Designing a nanobody against a Streptomyces head-tail adaptor protein

The target is a head-tail adaptor protein from Streptomyces, and the sequence used here may cover just one domain of it. The binding site is a helical surface flanked by a loop and nearby strand residues.

Target sequence: MGTERVWAYRVEEPHGSHGWRPHGGPSHRWRGRVTTESRSEDAKYVAALVTTDLVTEWKVNGVSEQHVRVIVWAGEEGTGPEDAVFTLEIRPNVDGK

The binder is a nanobody of 124 residues, starting from this sequence: QVQLQESGGGLVQAGESLRLSCAASGGTSSLETMGWFRQAPGKEREFVASIILSINVVYAMDFVKGRFTISRDNSKNTLYLQMNSLKPEDTAVYYCAAAKRPSFSTDEDEFDYWGQGTQVTVSS

A model of the two together, with the target as the first chain:
């Protein structure tokens, strides 16, 4: 028995001194919507799915780890982390690890 | 069936360090997330930290950052929790847990497999 919910997400990268911009350029590749079917599949689950797909693609393509944030909203895409349900920031290992 | 076995617990003095280990066996290729929980006397079991195995992305509580580090060995069958600068309030039974899907959940009900726990006691 499922509880269908819609989540919006966007991956962003640093831009300028303190700003953020959509990751992946104008293709909108790392933003979209996810529909979940159970109560246990919440914003943290959606963030984990998006993060796993993103990092897996980096690994497959030989791309170095990047500084990004994954933002998840209930329903419709919002403005930023301040109106999000969950935000995860991924920082590359700066000490060579 | 997946089995998790913790080790490395014990009695230590405040300020000392301790490293916990969790050996996973039995169908471990189905695991996507592993992590640590702890339960202090008279308290609910609480999330400490976890890692999504395929991508080595860590999620940890704020009280953990700076003092505890989650990691694993190259075989990907053993999870570690390095605990530095231990305090009496870190006294608890520490549990290894695992899930079949990637997740940043801190809810114990989202973890499918559990170890028996290892006692950590920190005296002043």
């Amino acid at each position: 028995m499922g509880t269908e919910r819609v989540w919006a997400y966007r991956v962003e990268e640093p831009h300028g001194s303190h700003g953020w911009r959509p990751h992946g350029g104008p293709s909108h590749r790392w933003r979209g919507r996810v529909t979940t079917e159970s109560r246990s599949e919440d914003a943290k689950y959606v963030a984990a799915l998006v993060t796993t797909d993103l990092v897996t693609e980096w690994k497959v393509n030989g791309v170095s780890e990047q500084h990004v944030r994954v933002i998840v909203w209930a329903g419709e895409e919002g403005t930023g982390p301040e109106d999000a349900v969950f935000t995860l920031e991924i920082r590359p290992n700066v000490d060579g690890k | 069936q997946v089995q998790l076995q913790e080790s490395g617990g014990g009695l230590v003095q405040a300020g000392e360090s301790l490293r916990l280990s969790c050996a996973a066996s039995g169908g471990t290729s189905s695991l996507e997330t592993m992590g640590w929980f702890r339960q202090a006397p008279g308290k609910e079991r609480e999330f400490v930290a976890s890692i999504i195995l395929s991508i080595n992305v860590v999620y940890a509580m704020d009280f953990v950052k700076g003092r505890f580090t989650i990691s694993r060995d190259n075989s990907k069958n053993t999870l570690y929790l390095q605990m530095n600068s231990l305090k009496p309030e870190d006294t608890a039974v520490y549990y290894c847990a695992a899930a079949k899907r990637p997740s940043f959940s801190t809810d114990e009900d989202e973890f499918d497999y559990w170890g028996q726990g290892t006692q950590v006691t920190v005296s002043s």

Positions are numbered sequentially along each chain, with no antibody numbering scheme. The target's helical surface runs from K44 to K59, with S40 in the loop and F86 and L88 in strands, and the nanobody meets it through CDR2 and CDR3. All structures and binding outcomes here are computer predictions, not measurements. Each round mutates the parent sequence, meaning the best design so far, and is judged against it.

What happens when the binder's CDR3 changes from P to R at position 102? The modelled interaction gets stronger. The proline only grazes the target's Y45, A48, L49 and T52, whereas the longer arginine packs against T52. Its reach may be what helps, even though the binder's R101 loses a salt bridge to the target's E41. This variant becomes the parent sequence.

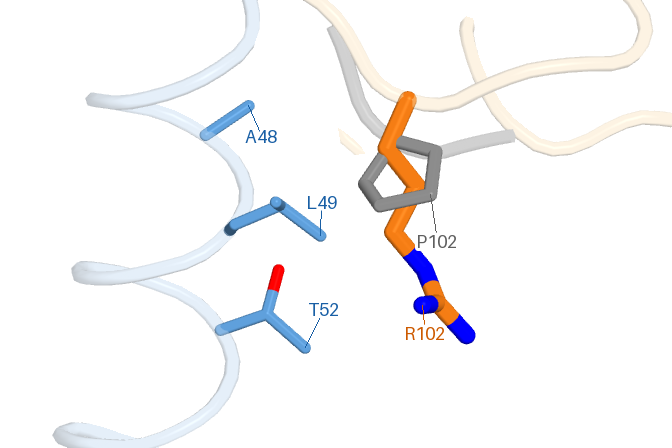
P to R at position 102 near A48, L49 and T52, with the old side chain gray, the new one orange and target residues blue. The close-ups each come from a single predicted structure, whose polar contacts are dashed; only those that persist from model to model count as bonds in the text.

What about I to L at position 52 and S to R at 54 in CDR2, with A to S at 99 in CDR3? Together they give a predicted gain. Leucine keeps isoleucine's packing on the target's A48, position 54 trades a backbone hydrogen bond to the target's K59 for a faint touch, and position 99 has no steady contact either way. The binder's F104 gains a backbone hydrogen bond with the target's K44, which may contribute, but no single mutation can take the credit. All three are carried forward.

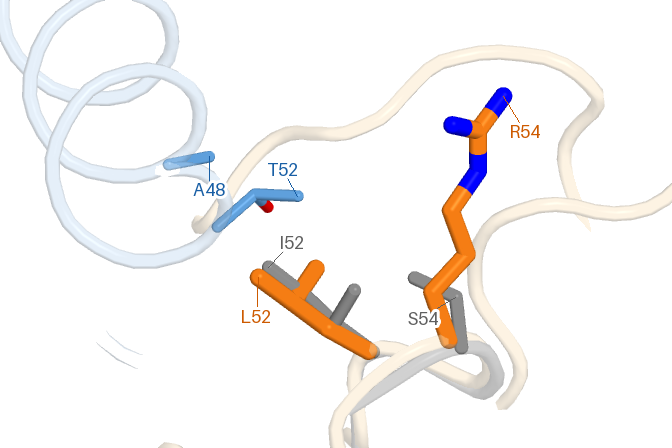
I to L at position 52 and S to R at 54, with the target's A48 and T52.

How does the binder respond to Y to I at position 59, S to Q at 103 and F to L at 104? The predicted loss is large, and the model cannot place the variant reliably. In the parent, the binder's Y59 and F104 both rest on the target's F86 and L88, and F104 also lies against K44, A47, A48 and T51. S103 only skims the helix. Removing two aromatic rings from one largely nonpolar patch is a plausible cause, and the parent stays.

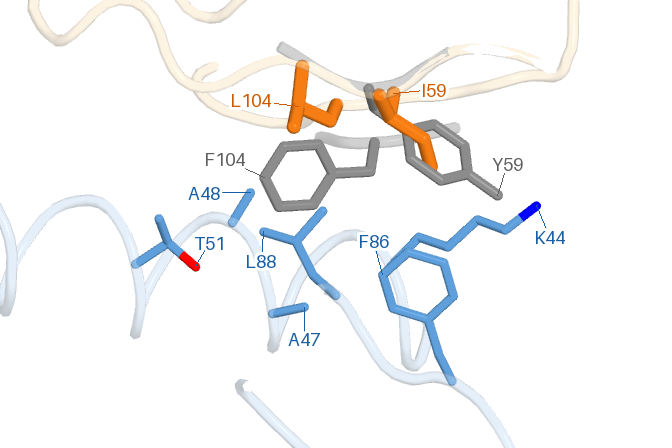
F to L at position 104 and Y to I at 59, overlaid on the parent's pose, with the target's K44, A47, A48, T51, F86 and L88.

What follows from I to N at position 55, V to T at 57 and S to V at 103? These are predicted to impair binding severely, leaving no trustworthy pose. The binder's I55 normally packs on the target's T51, T52 and V55, and V57 on T51. Polar replacements probably suit these methyl-rich side chains poorly, though the branched valine at 103 could share the blame. The mutations are dropped.

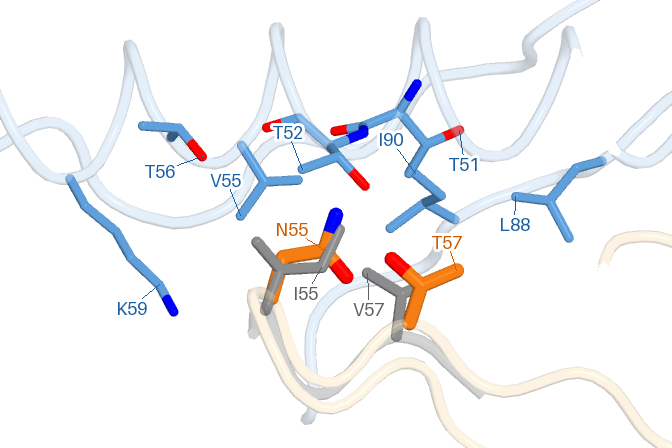
I to N at position 55 and V to T at 57, overlaid on the parent's pose, near the target's T51, T52, V55 and L88.

What does R to L at position 102 do? It is predicted to be advantageous. Packing shifts from the target's T52 to A48 and L49. Both are nonpolar, so leucine likely fits them better than charged arginine does, while reaching further than the original proline. L102 joins the parent sequence.

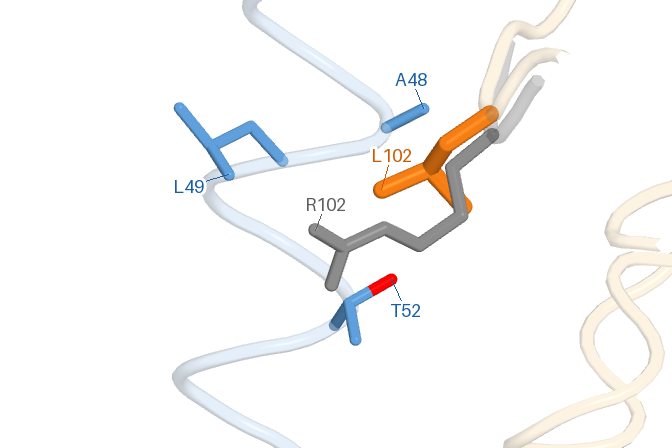
R to L at position 102, with the target's A48, L49 and T52.

How do Y to E at position 59, F to E at 104 and S to K at 105 fare? The modelled interaction gets much weaker, and no dependable complex emerges. Two acids replace the rings covering the target's F86 and L88, where burying charge should be costly. The new lysine also replaces a serine that brushes the target's K44, risking repulsion. None is kept.

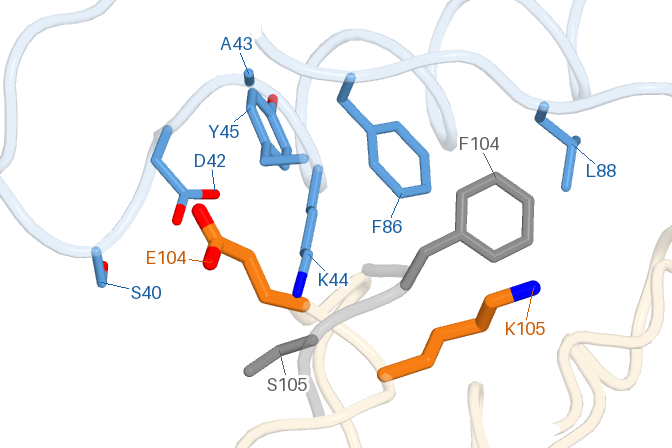
F to E at position 104 and S to K at 105, overlaid on the parent's pose, near the target's K44, Y45, F86 and L88.

What is the effect of V to Y at position 57, V to I at 58 and T to Q at 106? The result is a large predicted loss. Position 57 leaves the target's T51 for L88 and I90, while 58 and 106 lose their light contacts. The binder's Y59 comes off F86, and F104 loses both its packing and its hydrogen bond with K44. The binder's E110 forms a salt bridge with K44 but approaches the like-charged D42. The bulky tyrosine may be pushing the interface out of register, and the parent is retained.

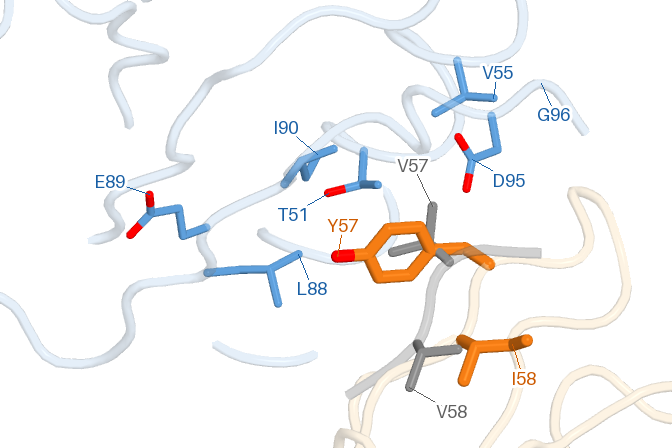
V to Y at position 57 and V to I at 58, near the target's T51, V55, L88 and I90.

What if V to I at position 58 comes with L to I at 102 and F to I at 104? The set is predicted to be highly damaging, with no reliable pose, and is discarded. All three side chains stay hydrophobic, but isoleucine branches close to the backbone. It may reproduce neither leucine's fit against the target's A48 and L49 nor the broad face that F104 presents.

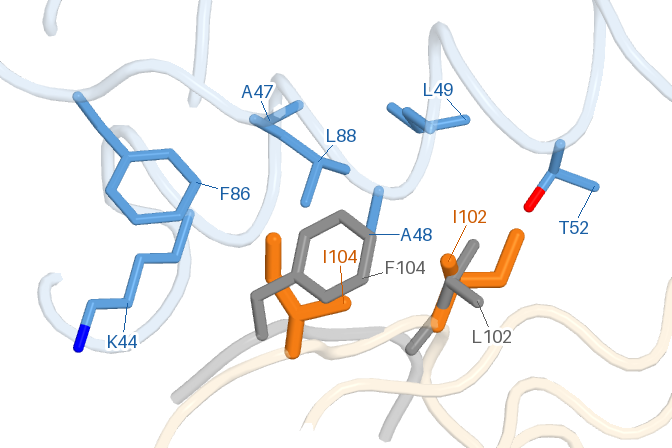
F to I at position 104 and L to I at 102, near the target's K44, A47, A48, L49, F86 and L88.

What comes of R to F at position 101 in CDR3? Predicted binding is about the same. By this stage the arginine has no steady target contact, while phenylalanine packs on the target's S40, E41 and Y45. Extra contact at this fairly polar edge appears to be worth little, and the parent keeps R101.

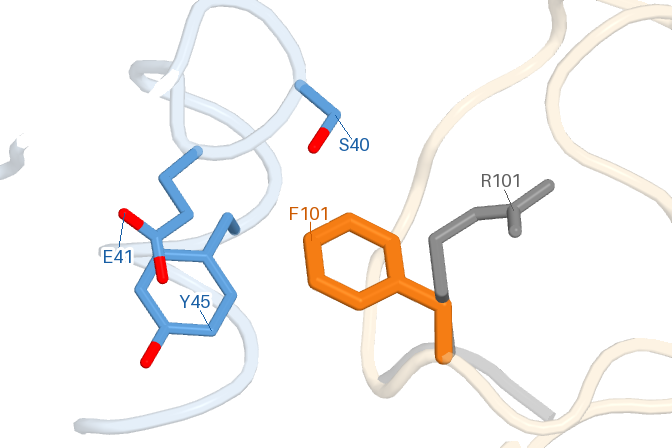
R to F at position 101, with the target's S40, E41 and Y45.

Where do V to A at position 57, Y to R at 59 and S to R at 105 lead? They bring a steep predicted loss and an uncertain pose. Alanine offers less surface to the target's T51, one arginine replaces the ring on F86 and L88, and the other adds positive charge near K44. Any of these could hurt, and all are left behind.

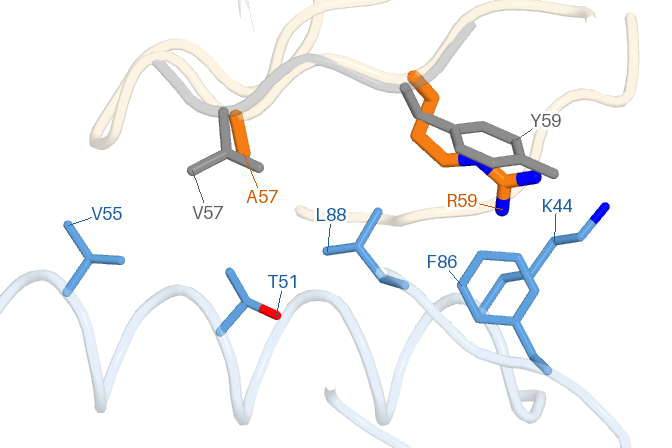
Y to R at position 59 and V to A at 57, overlaid on the parent's pose, with the target's K44, T51, V55, F86 and L88.

How does S to G at position 103 affect the complex? The modelled interaction weakens sharply. Serine only brushes the target's K44, Y45 and A48, and glycine still brushes K44 and A48. Next door, however, the binder's F104 loses its hydrogen bond to K44 and its packing on T51. Glycine's flexibility probably loosens the loop that positions the ring, so a residue with little contact can still matter. S103 stays.

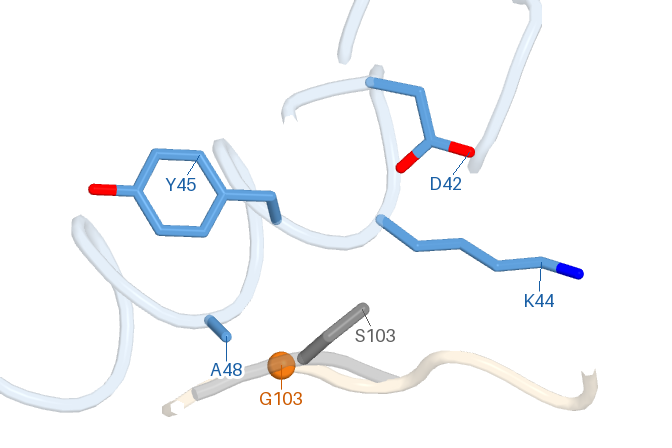
S to G at position 103, with the target's D42, K44, Y45 and A48.

What about R to Y at position 54, F to G at 104 and S to N at 105? These are predicted to impair binding greatly, and the model finds no convincing arrangement. The binder's R54 and S105 touch the target only lightly, so suspicion falls on removing the whole F104 side chain from between helix and strand. The combination cannot prove this, and the parent is unchanged.

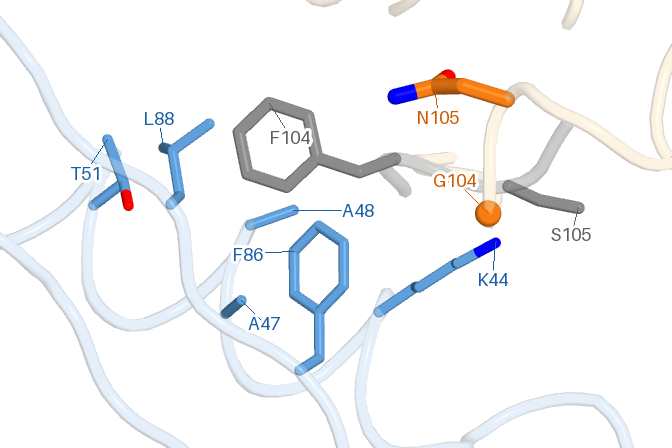
F to G at position 104 and S to N at 105, overlaid on the parent's pose, with the target's K44, A47, A48, T51, F86 and L88.

What does E to D at position 110 in CDR3 change? It is predicted to be tolerated, with no clear gain. The shorter acid gives up a glancing contact with the target's S40, which apparently contributes little. The parent keeps E110.

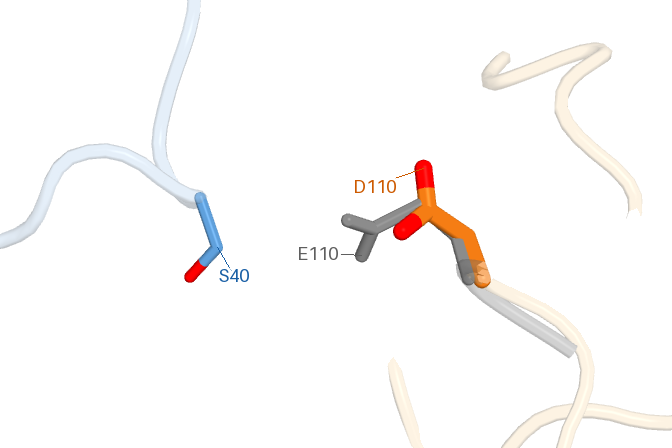
E to D at position 110, with the target's S40.

What happens with F to E at position 104 alone? The predicted loss is severe, and the pose becomes unreliable. Glutamate puts a charge where the ring lay among the target's A47, A48, F86 and L88, and the nearby K44 evidently does not compensate. This mutation could by itself account for the earlier result with two glutamates, and it is rejected.

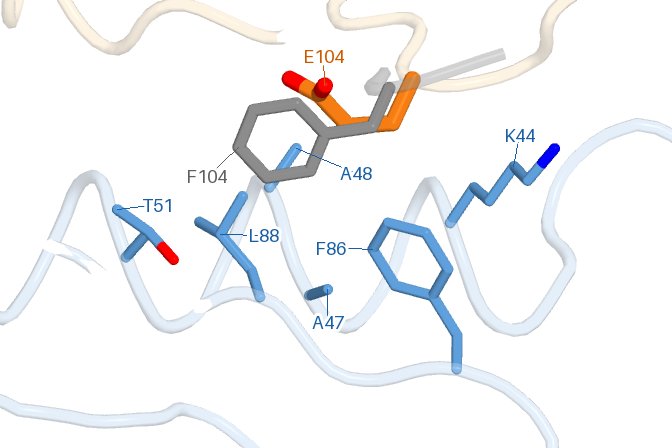
F to E at position 104, overlaid on the parent's pose, with the target's K44, A47, A48, T51, F86 and L88.

How does Y to P at position 59 in CDR2 fare? The modelled interaction gets far weaker. Proline keeps contact with the target's L88 but not F86, and the binder's F104 loses its packing and hydrogen bond with K44. The binder's V57 now reaches the target's V55, and its A60 forms a backbone hydrogen bond with E89. These shifts suggest a displaced binder whose new contacts do not repay the lost ones, so Y59 remains.

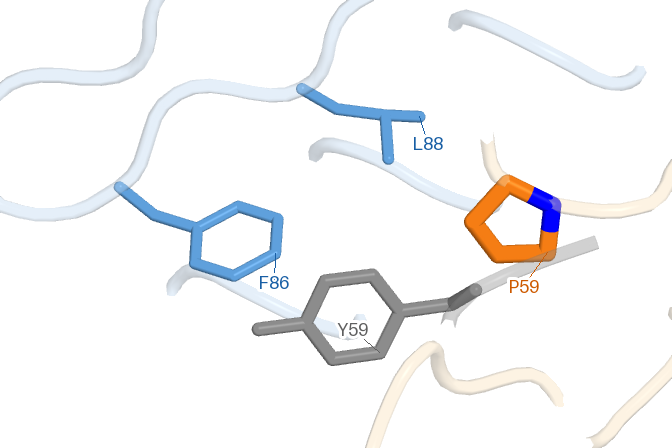
Y to P at position 59, with the target's F86 and L88.

What if position 102 goes from L to P, its starting residue? This is predicted to be very damaging. Packing on the target's A48 and L49 fades to light touches, although the binder's R101 regains Y45. Proline has now trailed both arginine and leucine, consistent with a need for a side chain that extends to the helix. L102 is kept.

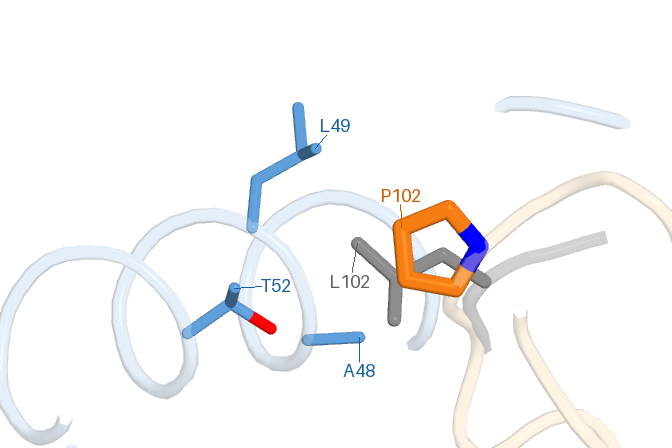
L to P at position 102, with the target's A48, L49 and T52.

What does F to L at position 104 do on its own? It produces a large predicted loss. Leucine still packs on the target's A47, A48 and F86, but packing on K44, T51 and L88 disappears, along with the backbone hydrogen bond. Hydrophobicity alone seems insufficient without the ring's size and flat shape, and F104 stays.

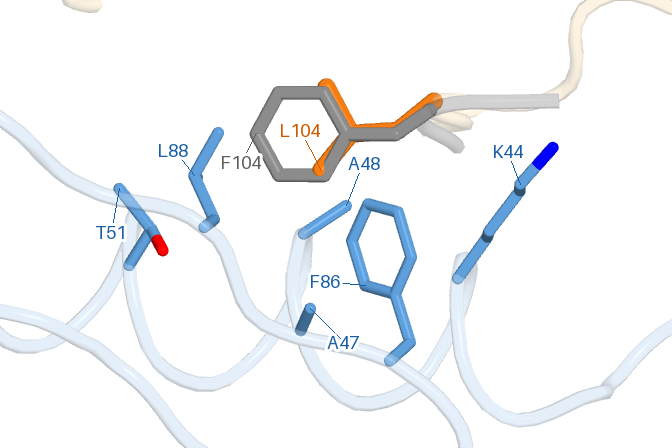
F to L at position 104, with the target's K44, A47, A48, T51, F86 and L88.

How does the design respond to R to F at position 54, Y to Q at 59 and L to M at 102? Predicted binding drops steeply, with no well-defined pose. Glutamine replaces the ring on the target's F86 and L88 with a polar amide, a likely cause. The effects of phenylalanine at the lightly engaged position 54 and of flexible methionine beside A48 and L49 cannot be separated from it. None is adopted.

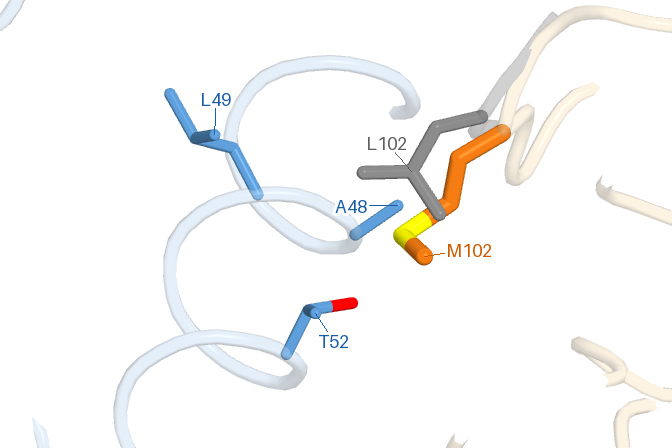
L to M at position 102, overlaid on the parent's pose, with the target's A48, L49 and T52.

What is the effect of V to I at position 58 by itself? The modelled interaction is essentially unchanged. Valine grazes the target's L88, and isoleucine makes no steady contact. This suggests that the earlier losses involving I58 came mainly from the accompanying mutations. The parent keeps V58.

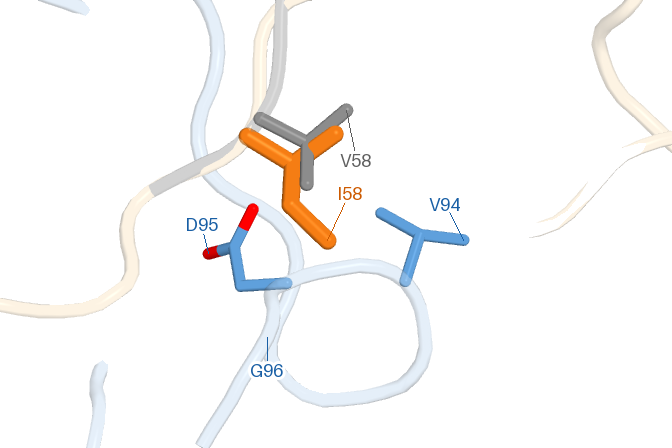
V to I at position 58, with the target's V94, D95 and G96.

The best design overall is the parent sequence established in the fifth round: QVQLQESGGGLVQAGESLRLSCAASGGTSSLETMGWFRQAPGKEREFVASILLRINVVYAMDFVKGRFTISRDNSKNTLYLQMNSLKPEDTAVYYCAASKRLSFSTDEDEFDYWGQGTQVTVSS

It differs from the start by I to L at position 52, S to R at 54, A to S at 99 and P to L at 102. Its predicted binding is much stronger, and its interface is modelled with confidence.

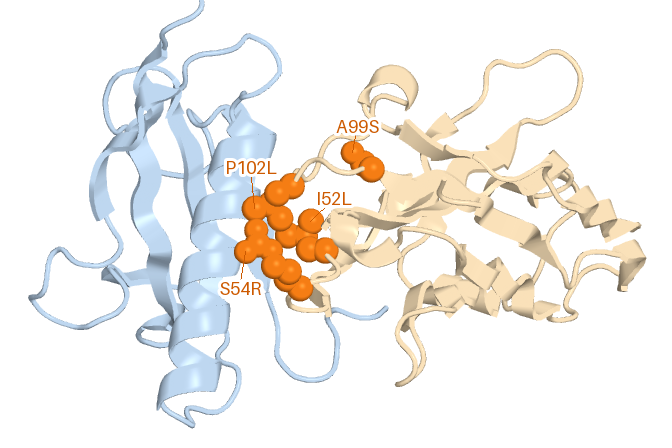
The whole final complex, with the target pale blue, the binder pale orange and side chains that differ from the start as orange spheres.

For this target, the predictions favor a closely fitted, mostly hydrophobic surface. The binder's F104 is central, with its ring bridging the target's helix and F86 and L88, and its backbone bonding to K44. Y59 beside it is best left aromatic, and leucine is the best residue tried at 102 for covering A48 and L49. L52, I55 and V57 supply aliphatic packing along A48, T51, T52 and V55, though evidence for their individual roles comes only from combined mutations. Positions 58, 101 and 110 accept the single substitutions tried without predicted benefit. The predictions argue against charge or smaller side chains at 104, proline at 59 or 102, glycine at 103 and, less certainly, polar residues at 55, 57 and 59 or extra bulk at 57.